# Redesigning an antibody against a Rhodobacterales mobile element protein

The target is a mobile element protein from Rhodobacterales, possibly one domain of it: MTDLTTQLNNLRRPRLLVRAARHGVGNYRRSRDLRRITGQLLTGSSHQAVVQTLLQHEEQAEQTRLANDGTYSANKHVELLIALMAESRTMPPPARAEGRTGWRPSVV

Starting Fv, with heavy (HC) and light (LC) chains each numbered sequentially: VH: QVQLVQSGAEVKKPGASVKVSCKASGYNFKYQNLHWVRQAPGQGLEWMGYIRPDPIATKYNEKFKGKATMTSDTSASTAYMELSSLRSDDTAVYYCARANLLKTFGLAYWGQGTTVTVSS VL: DIVMTQSPSTLSASVGDRVTITCKASQSIGLNLAWYQQKPGKAPKLLISDATKLQSGVPSRFSGSGSGTEFTLTISSLQPDDFATYFCQQHLGYPYTFGQGTKLEIK

Backbone model:
């Protein structure tokens, strides 16, 4: 379904987070990084479920950032955005998909 | 310490509207998702959507788009859900709820529920 | 939408019994599952999140297990206070969806 595409397209984040994540996208490896980032072994999960898991963790990180919560980690938030950028470019396109390779959040 | 206190029971006729409120205390109301969940009599739970007051963000279950409208008033730390064009199958208990972002994705805090009864 | 199916619909057991409730997801949800207890006239109470993480204030006789598509809630020694309806819920993605519930009746 295109619900994930809509959710990704509506995602807005500060420029420093977006720039930091873009620098890290090329070094992302699912086998090394995904379990550390999510705390879950997602072997056997669909690509869509991987993106959904990352979105849930990223949403939590954003809420803690907005609230200025003491548990907020900018490094962890950047890792989540890196994984989202990397995994989103390998997601099957919707019927009216763009031709470019990489999704990234819009800057706020 | 987190508390979610909802408005009282409502009895409505078909075609009317109702606005349920959820007053929050004990957390930073404007920066966190507040979810709405309904439970029809003798039925299970259905997630309706969430609102984050600031920056404003909403997510609706497609089933309830056009039926439910979620709003908030940050100065009053209160979320609202309006149900329009009520039908008898809108009879349910409506809950507001939120996660404990420090510990879990599950809905850790719940309001007491608001019973909405739609009958002719 | 991810469909959550619980079994059994109703369970009768005696105080002291070990009981198990099963929840199946229509697709893999990893560990993204929560369990709730609901007593008549009350809001649901979160027992377990992330399949296995027991919430603060919840008795240790409650435990969760499973991953992927099959999950269980276990009460190791049933107490009178455990009479309730139990729901599972996936928190992988929106819309959040709940199982239909399991009513636990104490004999």
């Amino acid at each position: 379904m295109t619900d994930l595409t809509t959710q990704l397209n509506n995602l807005r984040r500060p420029r420093l987070l977006v720039r930091a994540a873009r620098h890290g996208v090329g070094n992302y490896r699912r086998s090394r990084d995904l379990r550390r980032i999510t705390g879950q072994l997602l072997t056997g999960s669909s690509h869509q479920a991987v993106v959904q898991t990352l979105l849930q963790h990223e949403e939590q990180a954003e809420q803690t950032r907005l609230a200025n919560d003491g548990t907020y980690s900018a490094n962890k938030h950047v890792e989540l955005l890196i994984a989202l950028m990397a995994e989103s470019r390998t997601m099957p396109p919707p019927a009216r998909a763009e031709g470019r390779t990489g999704w990234r959040p819009s800057v706020v | 310490q987190v508390q979610l206190v909802q408005s009282g029971a409502e009895v409505k006729k078909p075609g009317a509207s109702v606005k349920v409120s959820c007053k929050a205390s004990g957390y930073n109301f404007k920066y966190q998702n507040l979810h709405w969940v309904r439970q029809a009599p003798g039925q299970g739970l259905e997630w309706m959507g969430y609102i984050r007051p600031d920056p404003i963000a909403t997510k609706y279950n497609e089933k309830f788009k056009g039926k439910a409208t979620m709003t908030s008033d940050t100065s009053a730390s209160t979320a609202y859900m309006e149900l329009s064009s009520l039908r008898s199958d809108d009879t349910a208990v409506y809950y507001c709820a939120r996660a404990n972002l420090l510990k879990t994705f599950g809905l850790a805090y719940w309001g007491q529920g608001t019973t909405v009864t739609v009958s002719s | 939408d991810i469909v959550m199916t619980q079994s059994p619909s109703t369970l009768s057991a005696s105080v002291g019994d070990r009981v198990t409730i099963t929840c199946k997801a229509s697709q893999s949800i990893g560990l993204n599952l929560a369990w709730y207890q609901q007593k008549p006239g009350k809001a649901p109470k979160l027992l377990i999140s992330d399949a296995t993480k027991l919430q603060s204030g919840v008795p240790s006789r409650f435990s969760g297990s499973g991953s992927g598509t099959e999950f269980t809630l276990t009460i190791s020694s049933l107490q009178p206070d455990d009479f309730a309806t139990y729901f599972c819920q996936q928190h992988l993605g929106y819309p959040y969806t709940f199982g239909q519930g399991t009513k636990l009746e104490i004999k």

All structures and binding effects below, however plausible, are computed rather than measured.

## 1. HC R52F and LC Y94W

HC R52, in CDR-H2, rests against target L66, while LC Y94, in CDR-L3, hydrogen-bonds to target E59. As a result of these changes, predicted affinity falls sharply. No reliable binding pose emerges, so neither can be singled out. The starting design remains the incumbent, the best so far and the basis of the next variant.

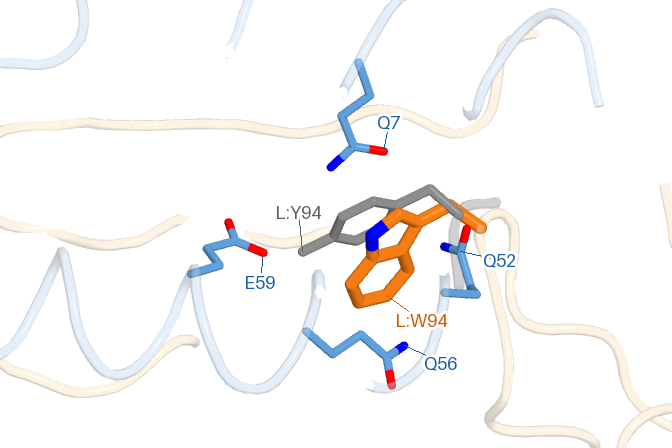
LC Y94W near target Q56 and E59, with the old side chain gray, the new orange and target residues blue. Only one of the repeated predictions is pictured each time, with dashes for its possible hydrogen bonds; the text counts only contacts that most of the models share.

## 2. HC N33Y and LC L31Q

HC N33 (CDR-H1) hydrogen-bonds to target E59 and Q63, and LC L31 (CDR-L1) contacts target Q40. The pair is flagged for a large predicted affinity loss. Although the glutamine bonds to the backbone of target L41, both HC 33 and HC Y50 lose their bonds to target E59, perhaps through crowding by the new ring.

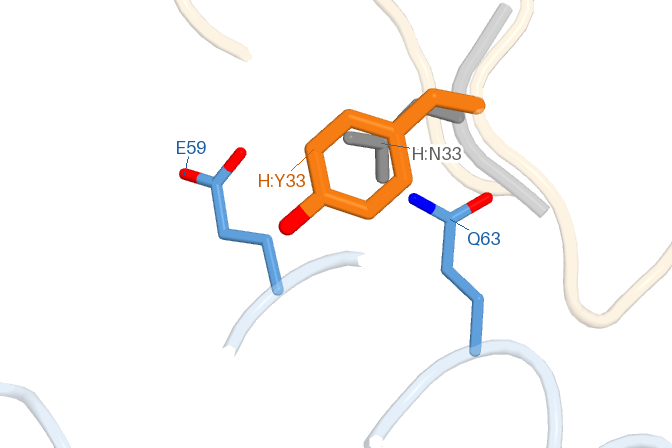
HC N33Y with target E59 and Q63.

## 3. HC T104G and LC G30D

HC T104 (CDR-H3) grazes target Q60, and LC G30 (CDR-L1) grazes target Q40 and L42. Following these changes, modelled binding is greatly reduced. The aspartate meets target L42, and LC L31 loses its hold on target Q40. Charge beside leucine may be costly, or the new glycine may loosen CDR-H3.

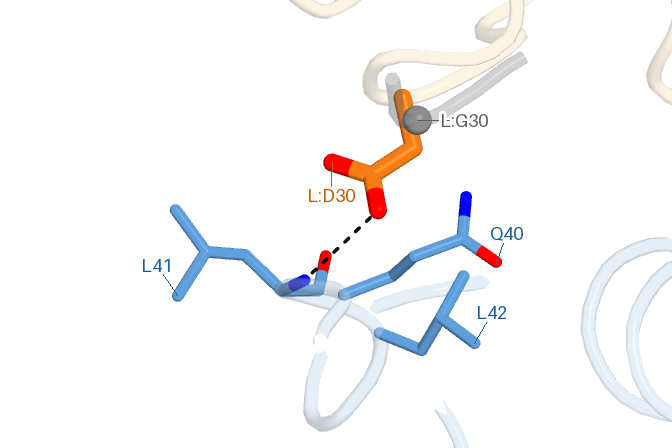
LC G30D with target Q40, L41 and L42.

## 4. HC F105H

HC F105, in CDR-H3, lies against target Q56, H57 and Q60. As a result of this change, much predicted affinity is lost. Histidine hydrogen-bonds to target Q56 and E59 but gives up packing against H57 and Q60. Polar bonds apparently cannot replace the phenyl ring's broad contact.

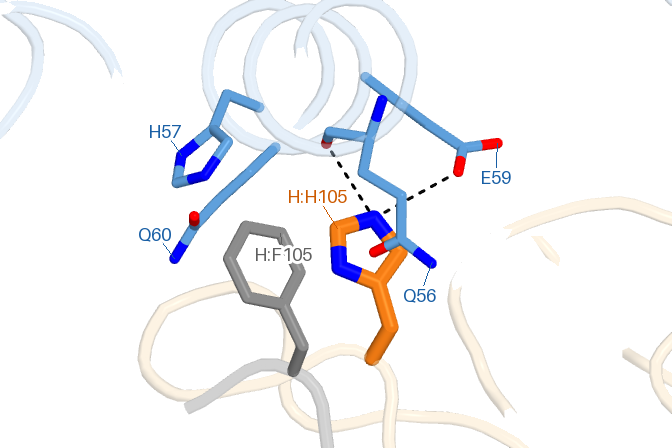
HC F105H with target Q56, H57, E59 and Q60.

## 5. HC Y31W and LC Y94H

HC Y31 (CDR-H1) covers target L66 and A67, and LC Y94 bonds to target E59. The prediction flags a large affinity loss. Tryptophan packs only against target L66, and both LC 94 and HC Y50 lose their bonds to target E59. Either change could be responsible.

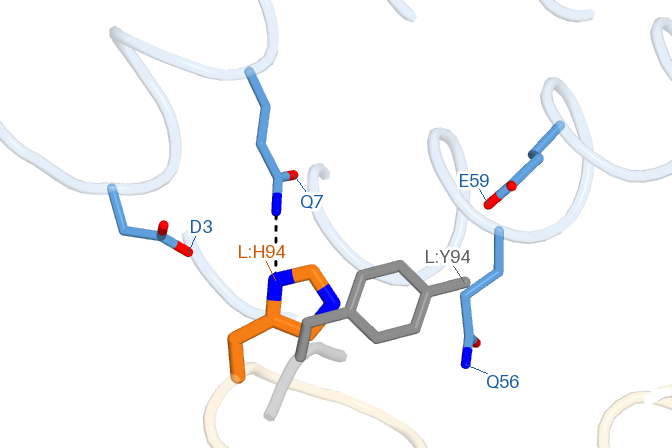
LC Y94H with target Q7, Q56 and E59.

## 6. HC Q32H and HC N33Y

In CDR-H1, HC Q32 brushes target Q63, while HC N33 bonds to target E59 and Q63. Following the changes, predicted binding is far weaker. The complex has no dependable pose. This second setback involving HC N33Y casts suspicion on it without isolating it.

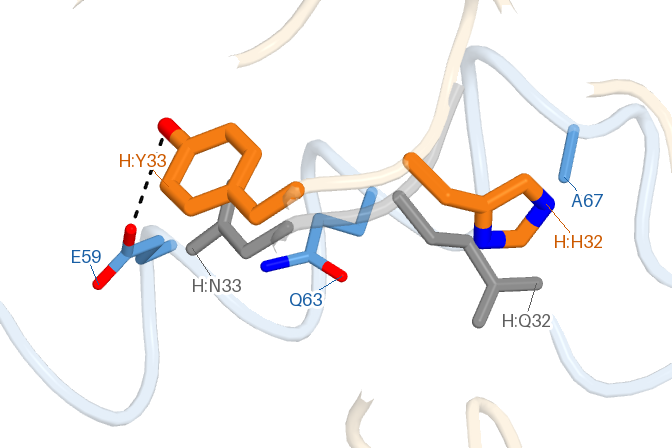
HC Q32H and HC N33Y with target E59, Q63 and A67.

## 7. HC Q32N and LC G30Y

HC Q32 only skims target Q63, as LC G30 does target Q40 and L42. As a result of the pair, computed affinity drops steeply. The asparagine stays peripheral, while tyrosine packs against target L42, S45 and A49 and hydrogen-bonds to S45. These added contacts do not explain the loss.

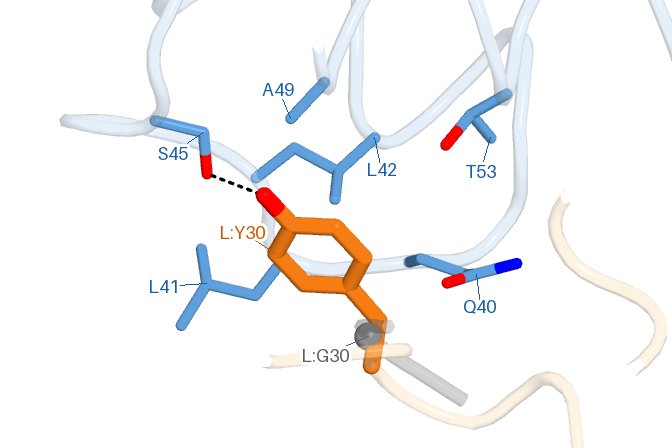
LC G30Y with target L42, S45 and A49.

## 8. HC Y50F and HC F105R

HC Y50 (CDR-H2) hydrogen-bonds to target E59, and HC F105 spans target Q56, H57 and Q60. This variant is flagged for a severe loss of predicted affinity. No convincing pose is found. Removing the tyrosine hydroxyl and replacing a packed ring with a charge could both contribute.

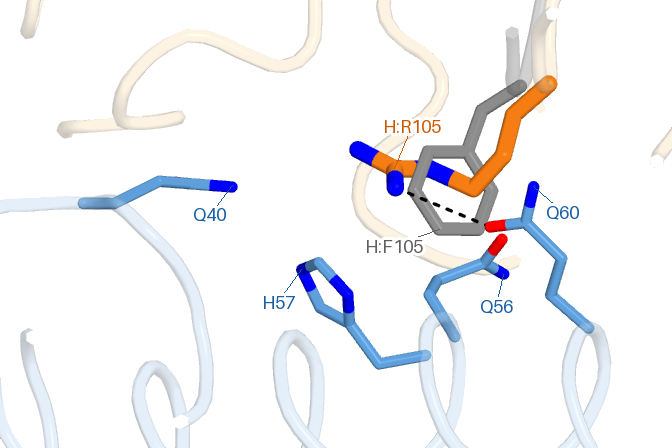
HC F105R with target Q56, H57 and Q60.

## 9. HC F105H and LC L92Q

LC L92 (CDR-L3) sits against target A49, Q52 and T53, and HC F105 covers the helix further along. Following these changes, expected binding is much reduced, and the pose is uncertain. HC F105H is already damaging alone, so the glutamine's effect is unknown.

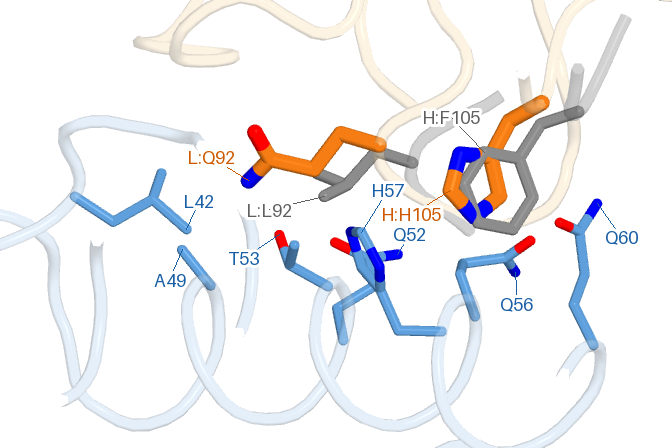
HC F105H and LC L92Q with target A49, T53, Q56 and Q60.

## 10. HC K59N

HC K59, in CDR-H2, forms a salt bridge with target D3. As a result of this change, predicted affinity is gained, and the variant becomes the incumbent.

Asparagine packs against target Q7 and hydrogen-bonds to it. Elsewhere, LC Q27 and LC S28 gain bonds to the target backbone at S46 and G44, although HC N33 loses its bond to target E59. A short amide may let the antibody seat better than a long, flexible lysine does.

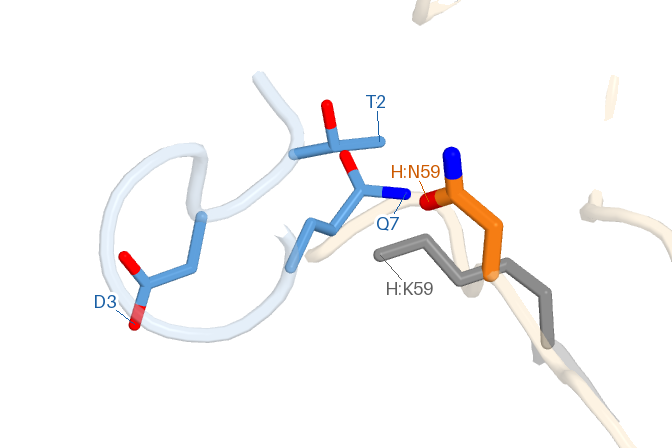
HC K59N with target T2, D3 and Q7.

## 11. HC Y31F and LC N32R

In the incumbent, now carrying HC K59N, HC Y31 covers target L66 and A67, and LC N32 (CDR-L1) hydrogen-bonds to target Q40. The pair is flagged for a large predicted loss, with no trustworthy pose. Arginine may be too long here, though the missing hydroxyl could also matter.

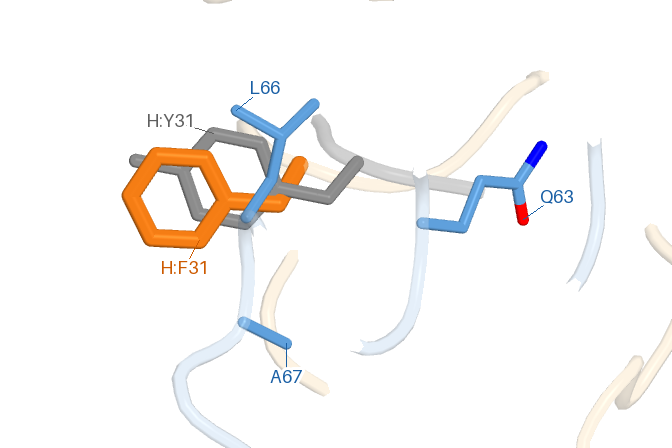
HC Y31F with target Q63, L66 and A67.

## 12. LC G30Y

LC G30 lightly touches target Q40, L41 and L42. Following this change alone, modelled binding is strongly reduced. Tyrosine again contacts target L42 and S45, but HC N59 loses its bond to target Q7, and LC Q27 its bonds to target S46. Bulk here may disturb the wider fit, or the loop may need glycine's flexibility.

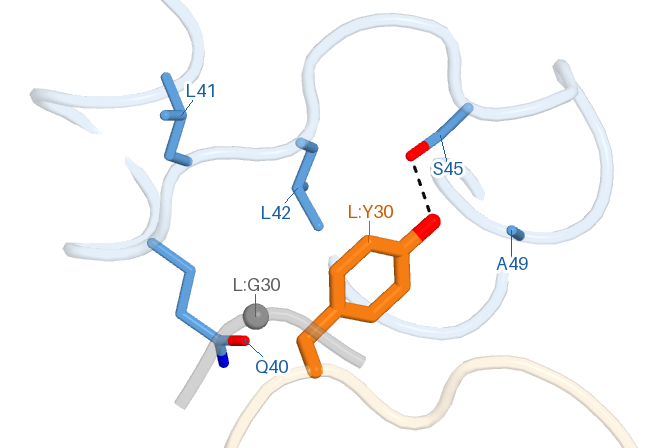
LC G30Y with target L42 and S45.

## 13. HC N33K and HC N59K

The backbone of HC N33 bonds to target Q63, and HC N59 bonds to target Q7. As a result of the two lysines, predicted affinity plunges, and no clear pose remains. Undoing HC K59N probably contributes, and HC 33 may lack room for a long side chain.

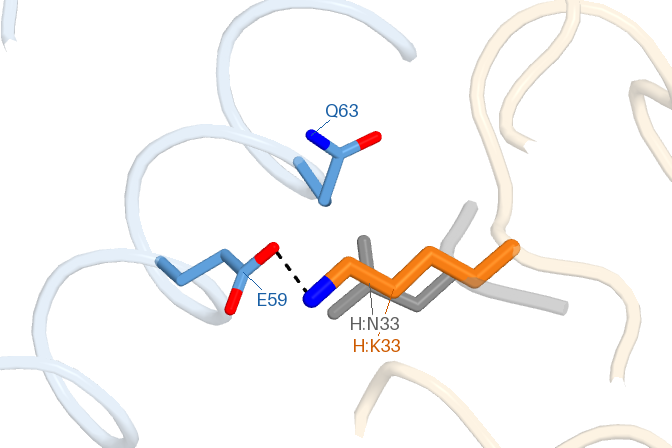
HC N33K with target E59 and Q63.

## 14. LC G30A and LC L31V

LC G30 skims the target loop from Q40 to L42, and the LC L31 backbone bonds to target Q40. The prediction flags an affinity loss. Alanine adds little contact, valine trades the backbone bond for packing, and HC N59 loses its bond to target Q7. Even conservative changes may reshape CDR-L1.

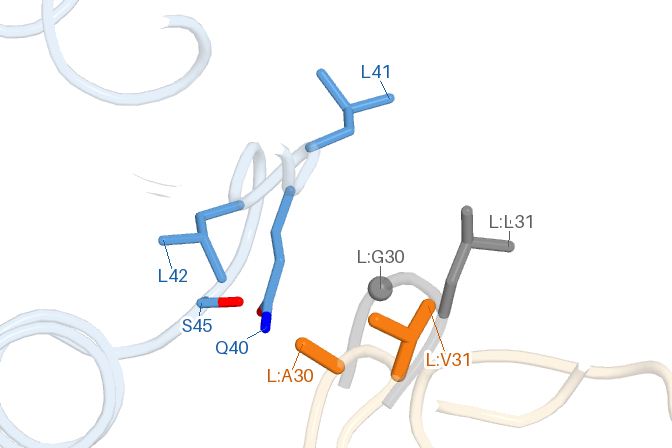
LC G30A and LC L31V with target Q40, L42 and S45.

## 15. HC N33Q and LC S28Y

HC N33 bonds to target Q63, and LC S28 (CDR-L1) to target T43, G44 and S45. Following these changes, predicted binding is reduced. Glutamine makes only faint contact, while tyrosine lies against target L42, G44 and S45 without hydrogen bonds. Lost backbone bonds at either site may be the cause.

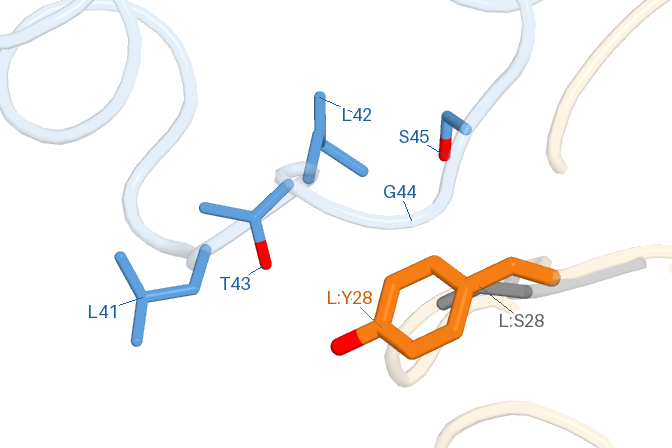
LC S28Y with target L42, G44 and S45.

## 16. LC L92F and LC Y96A

In CDR-L3, LC L92 rests on target T53, and both it and LC Y96 hydrogen-bond to target Q56. As a result of the pair, much of the computed affinity is lost. The pose is unresolved. Alanine cannot supply the tyrosine's contacts, and phenylalanine may crowd the helix.

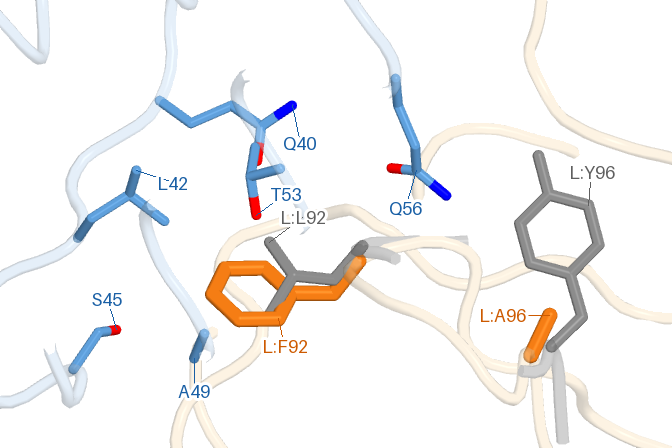
LC L92F and LC Y96A with target A49, T53 and Q56.

## 17. LC P95L

LC P95, in CDR-L3, has no lasting target contact. Its replacement is flagged for a predicted affinity loss. Leucine reaches target Q52, but the pose shifts and HC Y31 leaves target A67. Proline probably serves by holding its loop in shape.

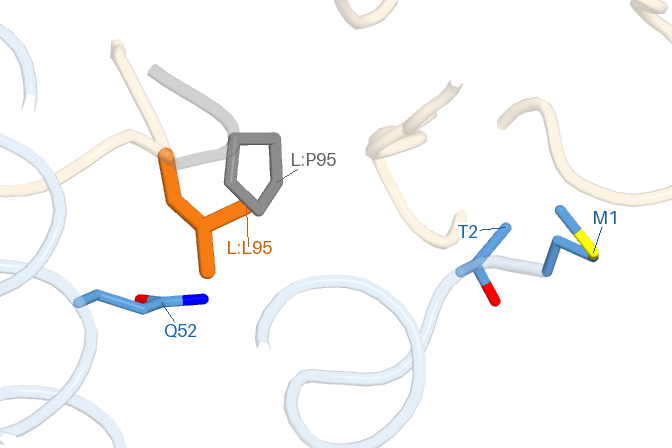
LC P95L with target M1, T2 and Q52.

## 18. LC S28P and LC Y94L

LC S28 bonds to target T43, G44 and S45, while LC Y94 packs against target Q56 and bonds to Q52 and E59. Following these changes, predicted binding is enhanced, and both are kept.

Proline retains packing against target G44 and the backbone bond to S45, and leucine retains the backbone bond to target Q52. Target E59 loses its bonds to LC 94 and HC Y50 but gains a salt bridge with HC R52. Proline may stiffen CDR-L1, and leucine may free the glutamate for its new partner, but their contributions cannot be separated.

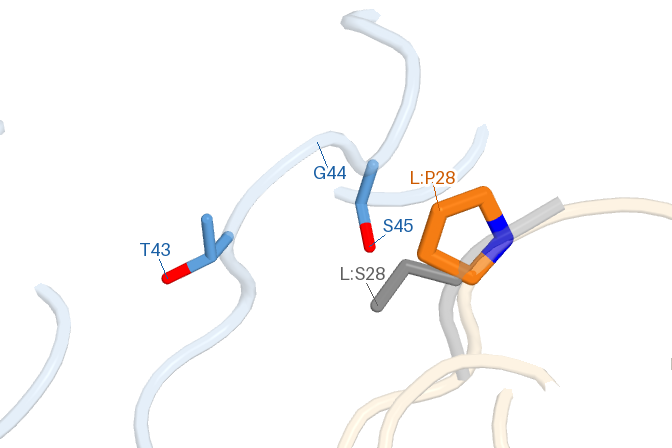
LC S28P with target T43, G44 and S45.

## What this target wants from a binder

The best design combines HC K59N, LC S28P and LC Y94L, and is predicted to bind far better than the start, with a confidently modelled interface: VH: QVQLVQSGAEVKKPGASVKVSCKASGYNFKYQNLHWVRQAPGQGLEWMGYIRPDPIATNYNEKFKGKATMTSDTSASTAYMELSSLRSDDTAVYYCARANLLKTFGLAYWGQGTTVTVSS VL: DIVMTQSPSTLSASVGDRVTITCKASQPIGLNLAWYQQKPGKAPKLLISDATKLQSGVPSRFSGSGSGTEFTLTISSLQPDDFATYFCQQHLGLPYTFGQGTKLEIK

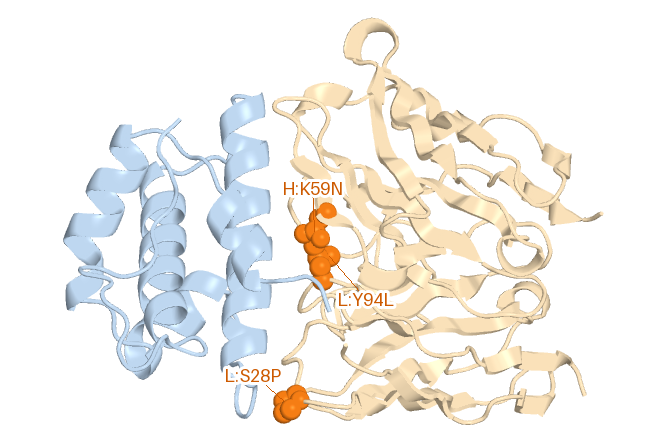
The final complex, with the target pale blue, the binder pale orange and side chains differing from the start as orange spheres.

Along the target's helix, the predictions favor hydrophobic packing: HC F105 against Q56, H57 and Q60, HC Y31 against L66 and A67, and LC L92 against A49 and T53. Of these, only HC F105 is tested alone. The favored design also pairs HC N59 with target Q7, HC R52 with target E59, LC Y96 with target Q56, and LC N32 with target Q40.

The predictions further favor glycine at LC 30, proline at LC 95, probably asparagine at HC 33, and proline at LC 28 together with leucine at LC 94. They disfavor polar replacements at HC 105 and added bulk at LC 30, even when these make new hydrogen bonds.